An arginine on a loop of the BACK domain of Kelch repeat and BTB domain-containing protein 2, from Pongo abelii, was the landmark of the site studied here. Around it lay acidic side chains, a second loop rich in aspartate and asparagine, and several helices. The binder was an antibody Fv of 224 residues. All structures and outcomes described here were computed, and none came from an assay.

The target sequence was: CVRLLSFADLFSCEELKQSAKRMVEHKFTAVYHQDAFMQLSHDLLIDILSSDNLNVEKEETVREAAMLWLEYNTESRSQYLSSVLSQIRIDALSEVT

The starting heavy (VH) and light (VL) chains were: VH: EVQLVESGGGLVQPGGSLRLSCAASGFTISGYKIHWVRQAPGKGLEWVGLIDPLRGKIIYDPKFQDRATISADNSKNTAYLQMNSLRAEDTAVYYCARSQRPYFDYWGQGTLVTVSS VL: DIQMTQSPSSLSASVGDRVTITCRASRDIFDDLNWYQQKPGKAPKVLIYYADNLVEGVPSRFSGSGSGTDYTLTISSLQPEDFATYYCLQYYSDVRTFGQGTKVEIK

Here is the predicted structure of the unmutated complex.
Amino acid sequence: CVRLLSFADLFSCEELKQSAKRMVEHKFTAVYHQDAFMQLSHDLLIDILSSDNLNVEKEETVREAAMLWLEYNTESRSQYLSSVLSQIRIDALSEVT
Amino acid sequence: EVQLVESGGGLVQPGGSLRLSCAASGFTISGYKIHWVRQAPGKGLEWVGLIDPLRGKIIYDPKFQDRATISADNSKNTAYLQMNSLRAEDTAVYYCARSQRPYFDYWGQGTLVTVSS
Amino acid sequence: DIQMTQSPSSLSASVGDRVTITCRASRDIFDDLNWYQQKPGKAPKVLIYYADNLVEGVPSRFSGSGSGTDYTLTISSLQPEDFATYYCLQYYSDVRTFGQGTKVEIK
């Protein structure tokens, strides 16, 4: 579903994009480790991480997903650190690591 | 422990106003959305609105939008519901509830507002 | 504004019965639906999120199903503590809406 989201966005297929986004939200805990997730554009990543409808029980999962995406290519993605991390509800994290 | 405690209920005359507080403990409200839900005696649940302090977002059910104001004071870890121009149909138990993502995981015990002359 | 219609409004059942409650949305809500249980004098508690995900700690006799506009809560073998009122909630829209509720009573 993640590759379908990136494809739909690239070609501006808005109905397909929203359908794919809901699938990513549904299966978030299963998909955020996938290589296709690491290939998401910055804008799509922000759209996903900011969603109120992510199927997660802990904000720590969202933080982990953000960090994995940033770390996948630190050279090109360090410029996005602030914008990506701002999507995390840091006051909802259960413990400081 | 996570707790939400509503206060500010009581007897109000028609045409009056109420200001309800939702005091949170065991968590920081700025990390969550806070919702207001009411329930008239013997009736079902009715969503009033929410505040999301992180995203700067306040959403109301349109039926309340002209006379309800939801706000939060992060320094007091408290959310508020103000309602004006009260009518008998506004008599209800008012709950606040927390959500982070898809569902309300903690609710307060509710505060009763009675609107009568 | 998305309207949620629950049926039945009430039902009477015996311990051990299979109970089915339905919600119909006025448009596709793409599984953005929760089920809540409320006992008299208490705040609701969540049972199911995202149409079919059982919340941790909720007994496995509860299950959710459905898609599109039609959603179902099932209690496979009703227990004494399950006599309560049940509500669906859609969260597809920023404006949340509850169904009107289904009261499950002892008969």

Residues were numbered sequentially along each chain, without an antibody numbering scheme. In the starting model, the landmark, target Arg89, formed a salt bridge with heavy Asp52. Heavy Arg101 reached from CDR-H3 to target Glu59, while the light chain met target His26, Asn53, Asn55 and Glu57. Each round altered the best design so far, called the template.

Applied to the starting design, the framework substitution light Tyr49→Phe was predicted to be neutral for binding. The tyrosine had both rested against target Glu57 and hydrogen-bonded to it. Phenylalanine kept only the packing, but heavy Tyr103 took up a hydrogen bond to the same glutamate, which may have compensated for the missing hydroxyl. The template was unchanged.

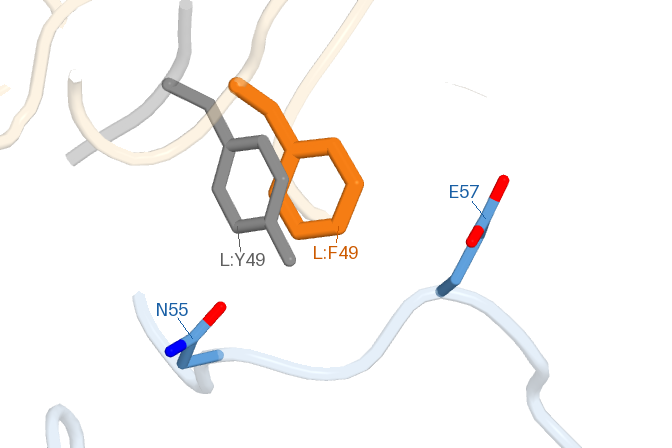
Light Tyr49→Phe beside target Asn55 and Glu57, with the old side chain in gray, the new one in orange and target residues in blue. Throughout, dashed lines are the polar contacts of just the one model drawn; a bond that most other predictions lack is treated as absent in the text.

When light Tyr92→Asp was made in CDR-L3, predicted recognition of the target continued unaltered. The tyrosine had only grazed target Arg22, whereas the aspartate formed a salt bridge with it, and nearby hydrogen bonds rearranged. An ion pair must repay the cost of stripping water from its charges, which might explain the lack of benefit. The substitution was not kept.

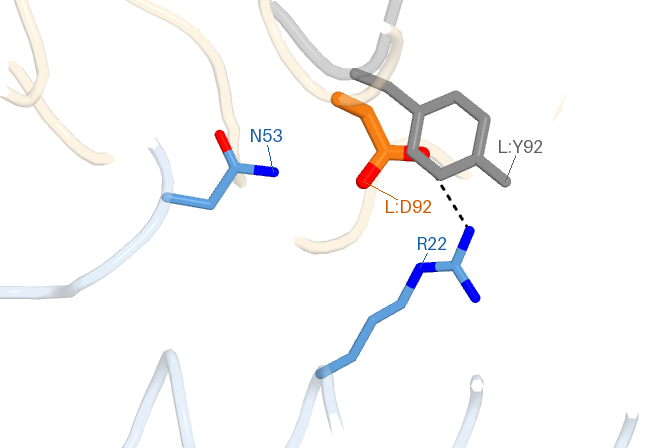
Light Tyr92→Asp with target Arg22 and Asn53.

Given heavy Ser30→Asp and Gly31→Tyr in CDR-H1, together with heavy Asp52→Tyr in CDR-H2, the binder was expected to bind worse. Originally the serine had hydrogen-bonded to target Asp91, the glycine had lain lightly against target Arg89, Asp91 and Ala92, and the aspartate had paired with target Arg89. The variant could not be placed reliably, so its contacts were unknown. Charge repulsion and crowding were both plausible, but no single substitution could be blamed, and all were discarded.

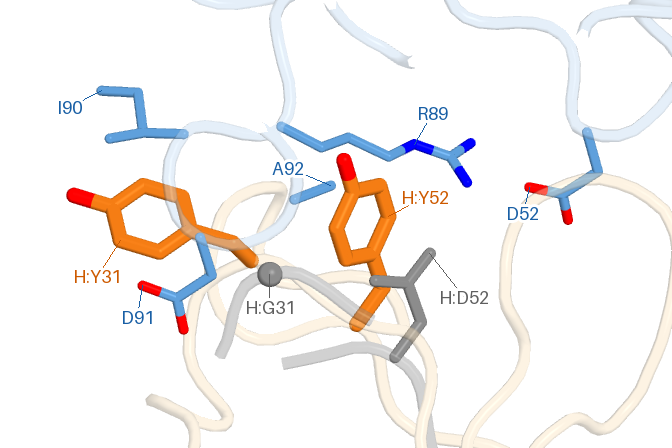
Heavy Gly31→Tyr and Asp52→Tyr with target Asp52, Arg89, Ile90, Asp91 and Ala92.

Light Phe30→Trp, in CDR-L1, made no appreciable difference to predicted complex formation. The larger ring turned a glancing contact with target Arg22 into real packing. Although aromatic faces suit arginine, this contact apparently added little, and the template retained phenylalanine.

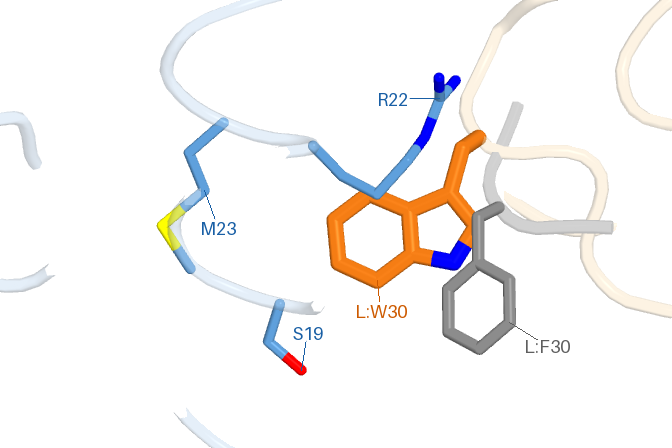
Light Phe30→Trp with target Ser19, Arg22 and Met23.

Judged against the template, the light Tyr92→His variant had a modelled hold that was neither firmer nor looser. Histidine brushed target Arg22 and Asn53, much as tyrosine had brushed the arginine. Together with the aspartate result, this suggested a tolerant position, and tyrosine stayed.

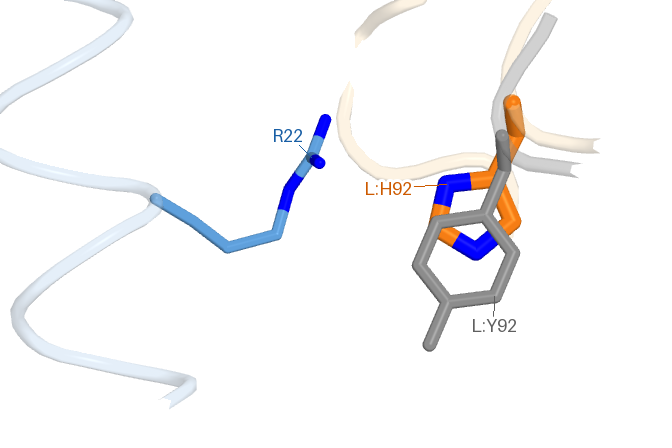
Light Tyr92→His next to target Arg22.

Introducing heavy Tyr103→Ala into CDR-H3 left the predicted affinity about where it was. The ring had made only marginal contact with target Glu57, and alanine made no lasting contact at all. The tyrosine therefore seemed to contribute little to this interface, though it remained in the template.

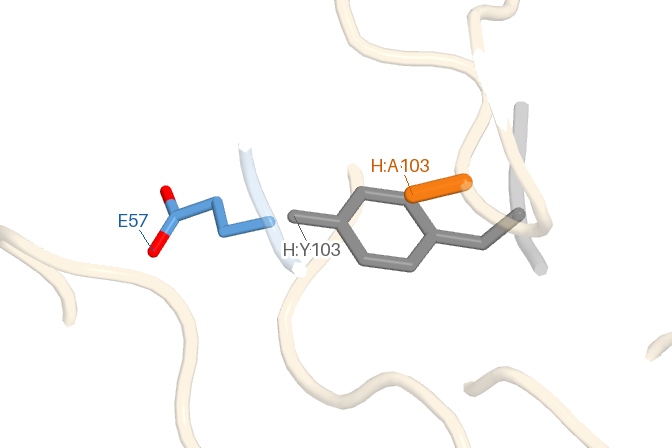
Heavy Tyr103→Ala near target Glu57.

Light Tyr91→Lys, in CDR-L3, was predicted to be beneficial for binding. Tyrosine had packed against target Asn53, and the lysine hydrogen-bonded to that residue through its own backbone. Heavy Arg101 gained a hydrogen bond to the backbone of target Gln87, and the backbone of light Tyr92 gained one to target Arg22. Heavy Asp52 no longer sat close to the like-charged target Asp52, although heavy Leu54 and light Asn53 lost contacts. Since the new bond did not use the lysine's charge, the benefit may have come from the loops settling differently around a more flexible side chain. This variant became the template.

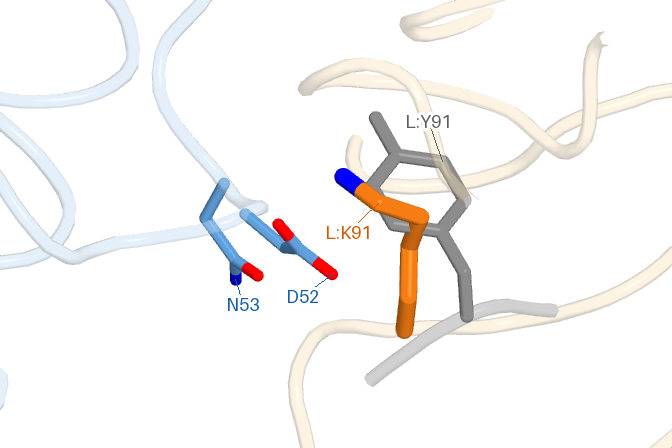
Light Tyr91→Lys with target Asp52 and Asn53.

When light Tyr49→Phe was repeated on the new template, recognition was again computed to be unaltered. Here the tyrosine only skimmed target Asn55 and Glu57, and phenylalanine packed against the glutamate. Heavy Leu54 and Gln100 gained packing, but the like-charge approach of heavy Asp52 returned and light Tyr92 lost its backbone bond. The hydroxyl appeared dispensable in both backgrounds, and the substitution was set aside.

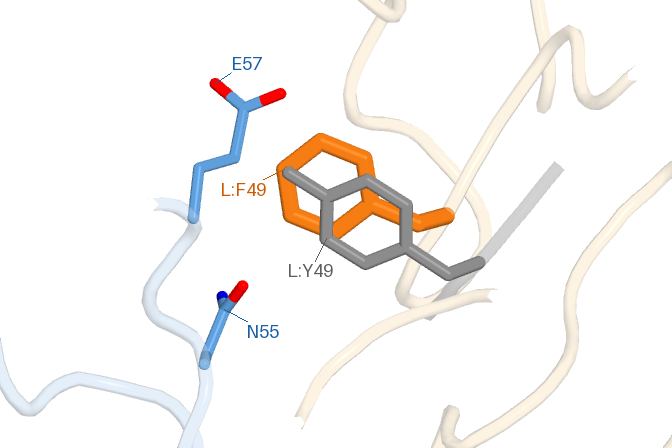
Light Tyr49→Phe with target Asn55 and Glu57.

With heavy Tyr32→Leu in CDR-H1 and light Tyr92→Asn and Arg96→Pro in CDR-L3, the binder was expected to bind no differently. Leucine kept the tyrosine's contact with target Ala92 but exchanged target Arg89 for Asp91. Asparagine lost the packing and backbone bond to target Arg22, and proline gave up the arginine's faint contacts with target Asp52 and Asn53. New hydrogen bonds from light Asp31 to target His26 and from light Asn53 to target Asn55 may have offset these losses. None of the substitutions was carried forward.

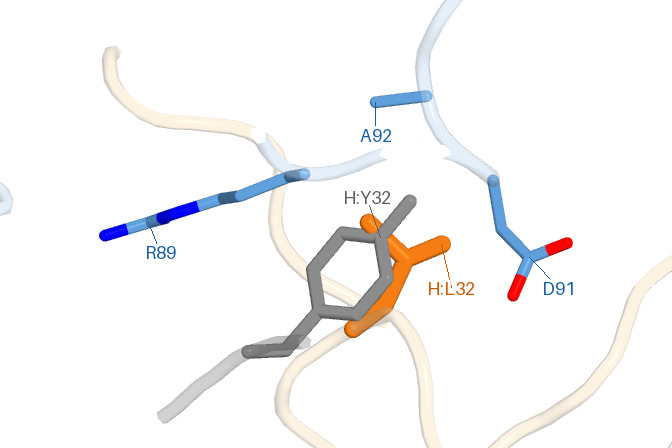
Heavy Tyr32→Leu with target Arg89, Asp91 and Ala92.

Heavy Thr28→Tyr, in CDR-H1, had no clear consequence for the predicted complex. The ring lay against target Asp91, which threonine had scarcely reached, while heavy Asp52 again approached target Asp52. Covering a carboxylate with an aromatic ring probably offered little, and threonine was retained.

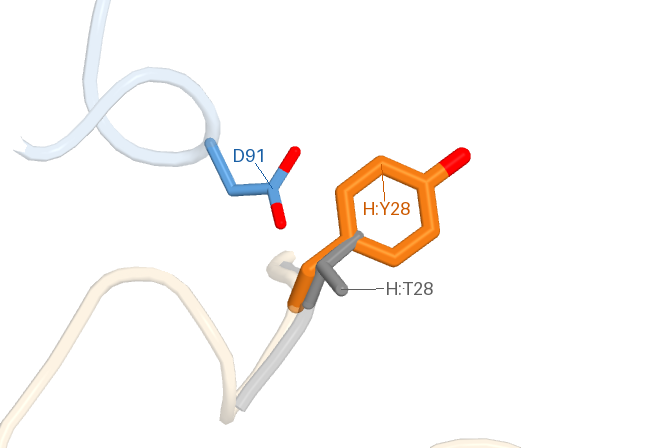
Heavy Thr28→Tyr beside target Asp91, with the old binder laid onto the new pose.

Compared with the template, the heavy Gln100→Phe variant had a firmer modelled hold. In CDR-H3, the glutamine had hovered near target Glu57, Arg89 and Ala92 without engaging them closely. Phenylalanine packed against Ala92, whose methyl group offered a nonpolar surface in charged surroundings, a plausible source of the gain. Heavy Ser99 also replaced heavy Lys33 in packing against target Asp52, and light Lys91 bonded to that residue's backbone, although light Arg96 came near the like-charged target Arg22. Phenylalanine joined light Lys91 in the template.

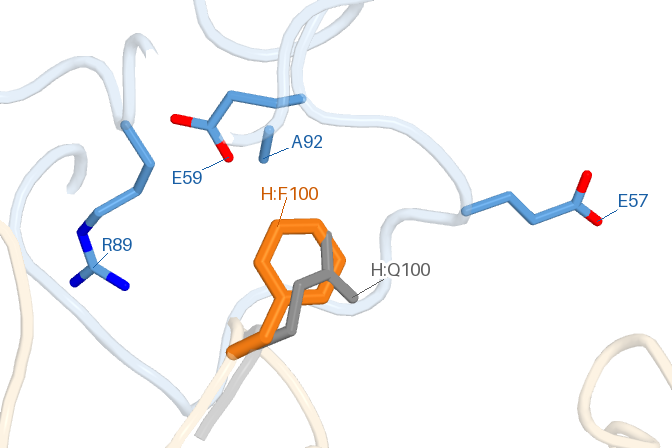
Heavy Gln100→Phe with target Glu57, Glu59, Arg89 and Ala92.

Introducing heavy Asp52→Tyr alone lowered the predicted affinity sharply. By now the aspartate had no persistent target contact, and the tyrosine only grazed target Ser50 and Arg89. Its neighbours changed more. Heavy Lys33 left the backbone of target Ser50 for a salt bridge with target Asp52, heavy Ser99 lost its packing on that aspartate, and heavy Gly31 lost its backbone bond to target Arg89. In this setting the ring seemed to disturb a network without securing a place of its own. The template stood.

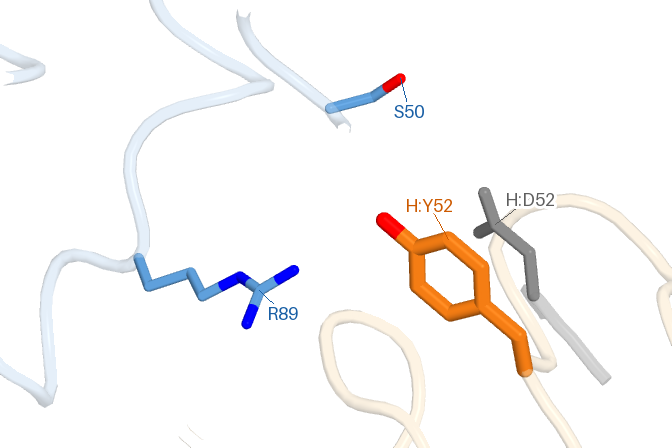
Heavy Asp52→Tyr with target Ser50 and Arg89.

Heavy Arg101→Ser, in CDR-H3, was predicted to be detrimental to binding. The arginine had hydrogen-bonded to the backbones of target Leu49, Ser51 and Gln87, packed against target Leu54, Val56, Val62 and Arg89, and formed a salt bridge with target Glu59. Serine managed only a hydrogen bond to the backbone of target Leu54, and the binder shifted on the target. A long side chain with a charged, hydrogen-donating tip appeared well matched to this pocket, despite the positive charge of target Arg89 nearby. Arginine was kept.

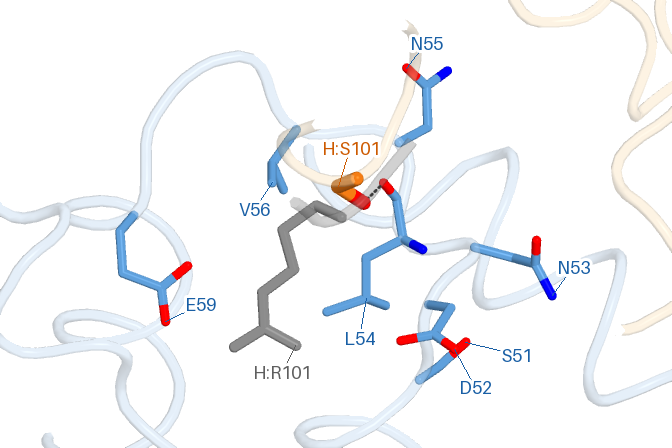
Heavy Arg101→Ser with target residues Ser51 to Val56 and Glu59.

When heavy Gly31→Leu, heavy Pro102→Asn and light Asp32→Asn were combined, predicted recognition deteriorated. Leucine lost the glycine's backbone bond to target Arg89 and only skimmed target Asp91. In CDR-H3, asparagine bonded to the backbones of target Leu54 and Val56, which proline had only brushed. In CDR-L1, the hydrogen bond to target Asn53 gave way to packing. Heavy Lys33 again moved into a salt bridge with target Asp52, and heavy Ser99 lost its contacts there. Replacing glycine and proline may have altered the loop shapes, but the causes could not be separated, and the variant was dropped.

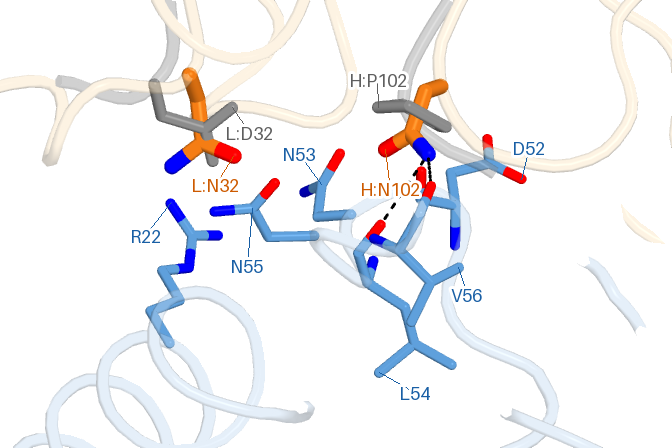
Heavy Pro102→Asn and light Asp32→Asn with target Arg22 and Asp52 to Val56.

Given heavy Lys33→Met, heavy Asp52→Tyr and light Asp32→Asn together, the binder was expected to bind better. In CDR-H1, methionine gave up the lysine's bond to the backbone of target Ser50 and packed against target Asp52. The tyrosine, replacing an aspartate without stable contacts, now rested on target Ser50 and hydrogen-bonded to target Gln87. Light Asn32 preserved the hydrogen bond to target Asn53, and heavy Arg55 gained packing against target Ile46. Both earlier variants with heavy Tyr52 had retained heavy Lys33, so methionine may have allowed the ring to settle, although no variant isolated that effect. All three substitutions entered the template.

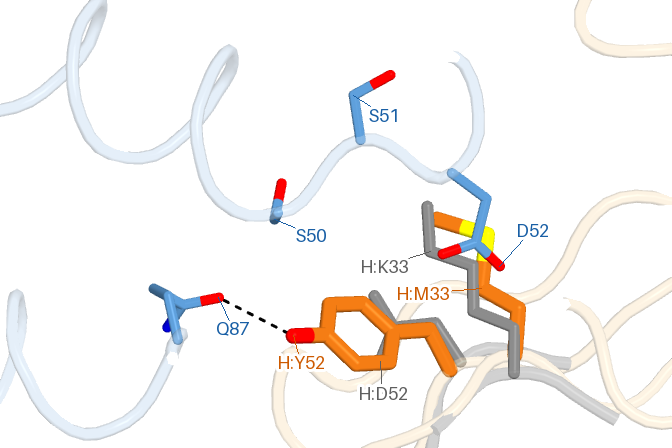
Heavy Lys33→Met and Asp52→Tyr with target Ser50, Ser51, Asp52 and Gln87.

This template was the best design overall, with a confidently modelled interface and much better predicted binding than the start. It carried heavy Lys33→Met, Asp52→Tyr and Gln100→Phe, and light Asp32→Asn and Tyr91→Lys.

Its sequences were: VH: EVQLVESGGGLVQPGGSLRLSCAASGFTISGYMIHWVRQAPGKGLEWVGLIYPLRGKIIYDPKFQDRATISADNSKNTAYLQMNSLRAEDTAVYYCARSFRPYFDYWGQGTLVTVSS VL: DIQMTQSPSSLSASVGDRVTITCRASRDIFDNLNWYQQKPGKAPKVLIYYADNLVEGVPSRFSGSGSGTDYTLTISSLQPEDFATYYCLQKYSDVRTFGQGTKVEIK

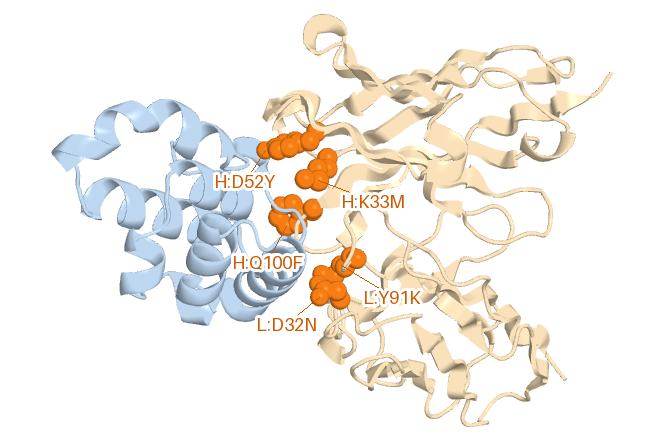
The whole final complex, with the target in pale blue, the binder in pale orange and the side chains that differ from the start as orange spheres.

The predictions favored an interface built around arginine at heavy 101, reaching target Glu59 and the surrounding backbone, with phenylalanine at heavy 100 against target Ala92. They preferred lysine to tyrosine at light 91, beside target Asn53, and favored tyrosine at heavy 52 only in the company of methionine at heavy 33 and asparagine at light 32. Glycine at heavy 31 was the safer choice, since both variants with a bulky residue there fared worse, albeit alongside other substitutions. Larger rings at heavy 28 or light 30, a salt bridge from light 92, and trimming light 49 or heavy 103 brought no predicted gain. The changes to avoid were shortening heavy Arg101 to serine and introducing heavy Tyr52 on its own.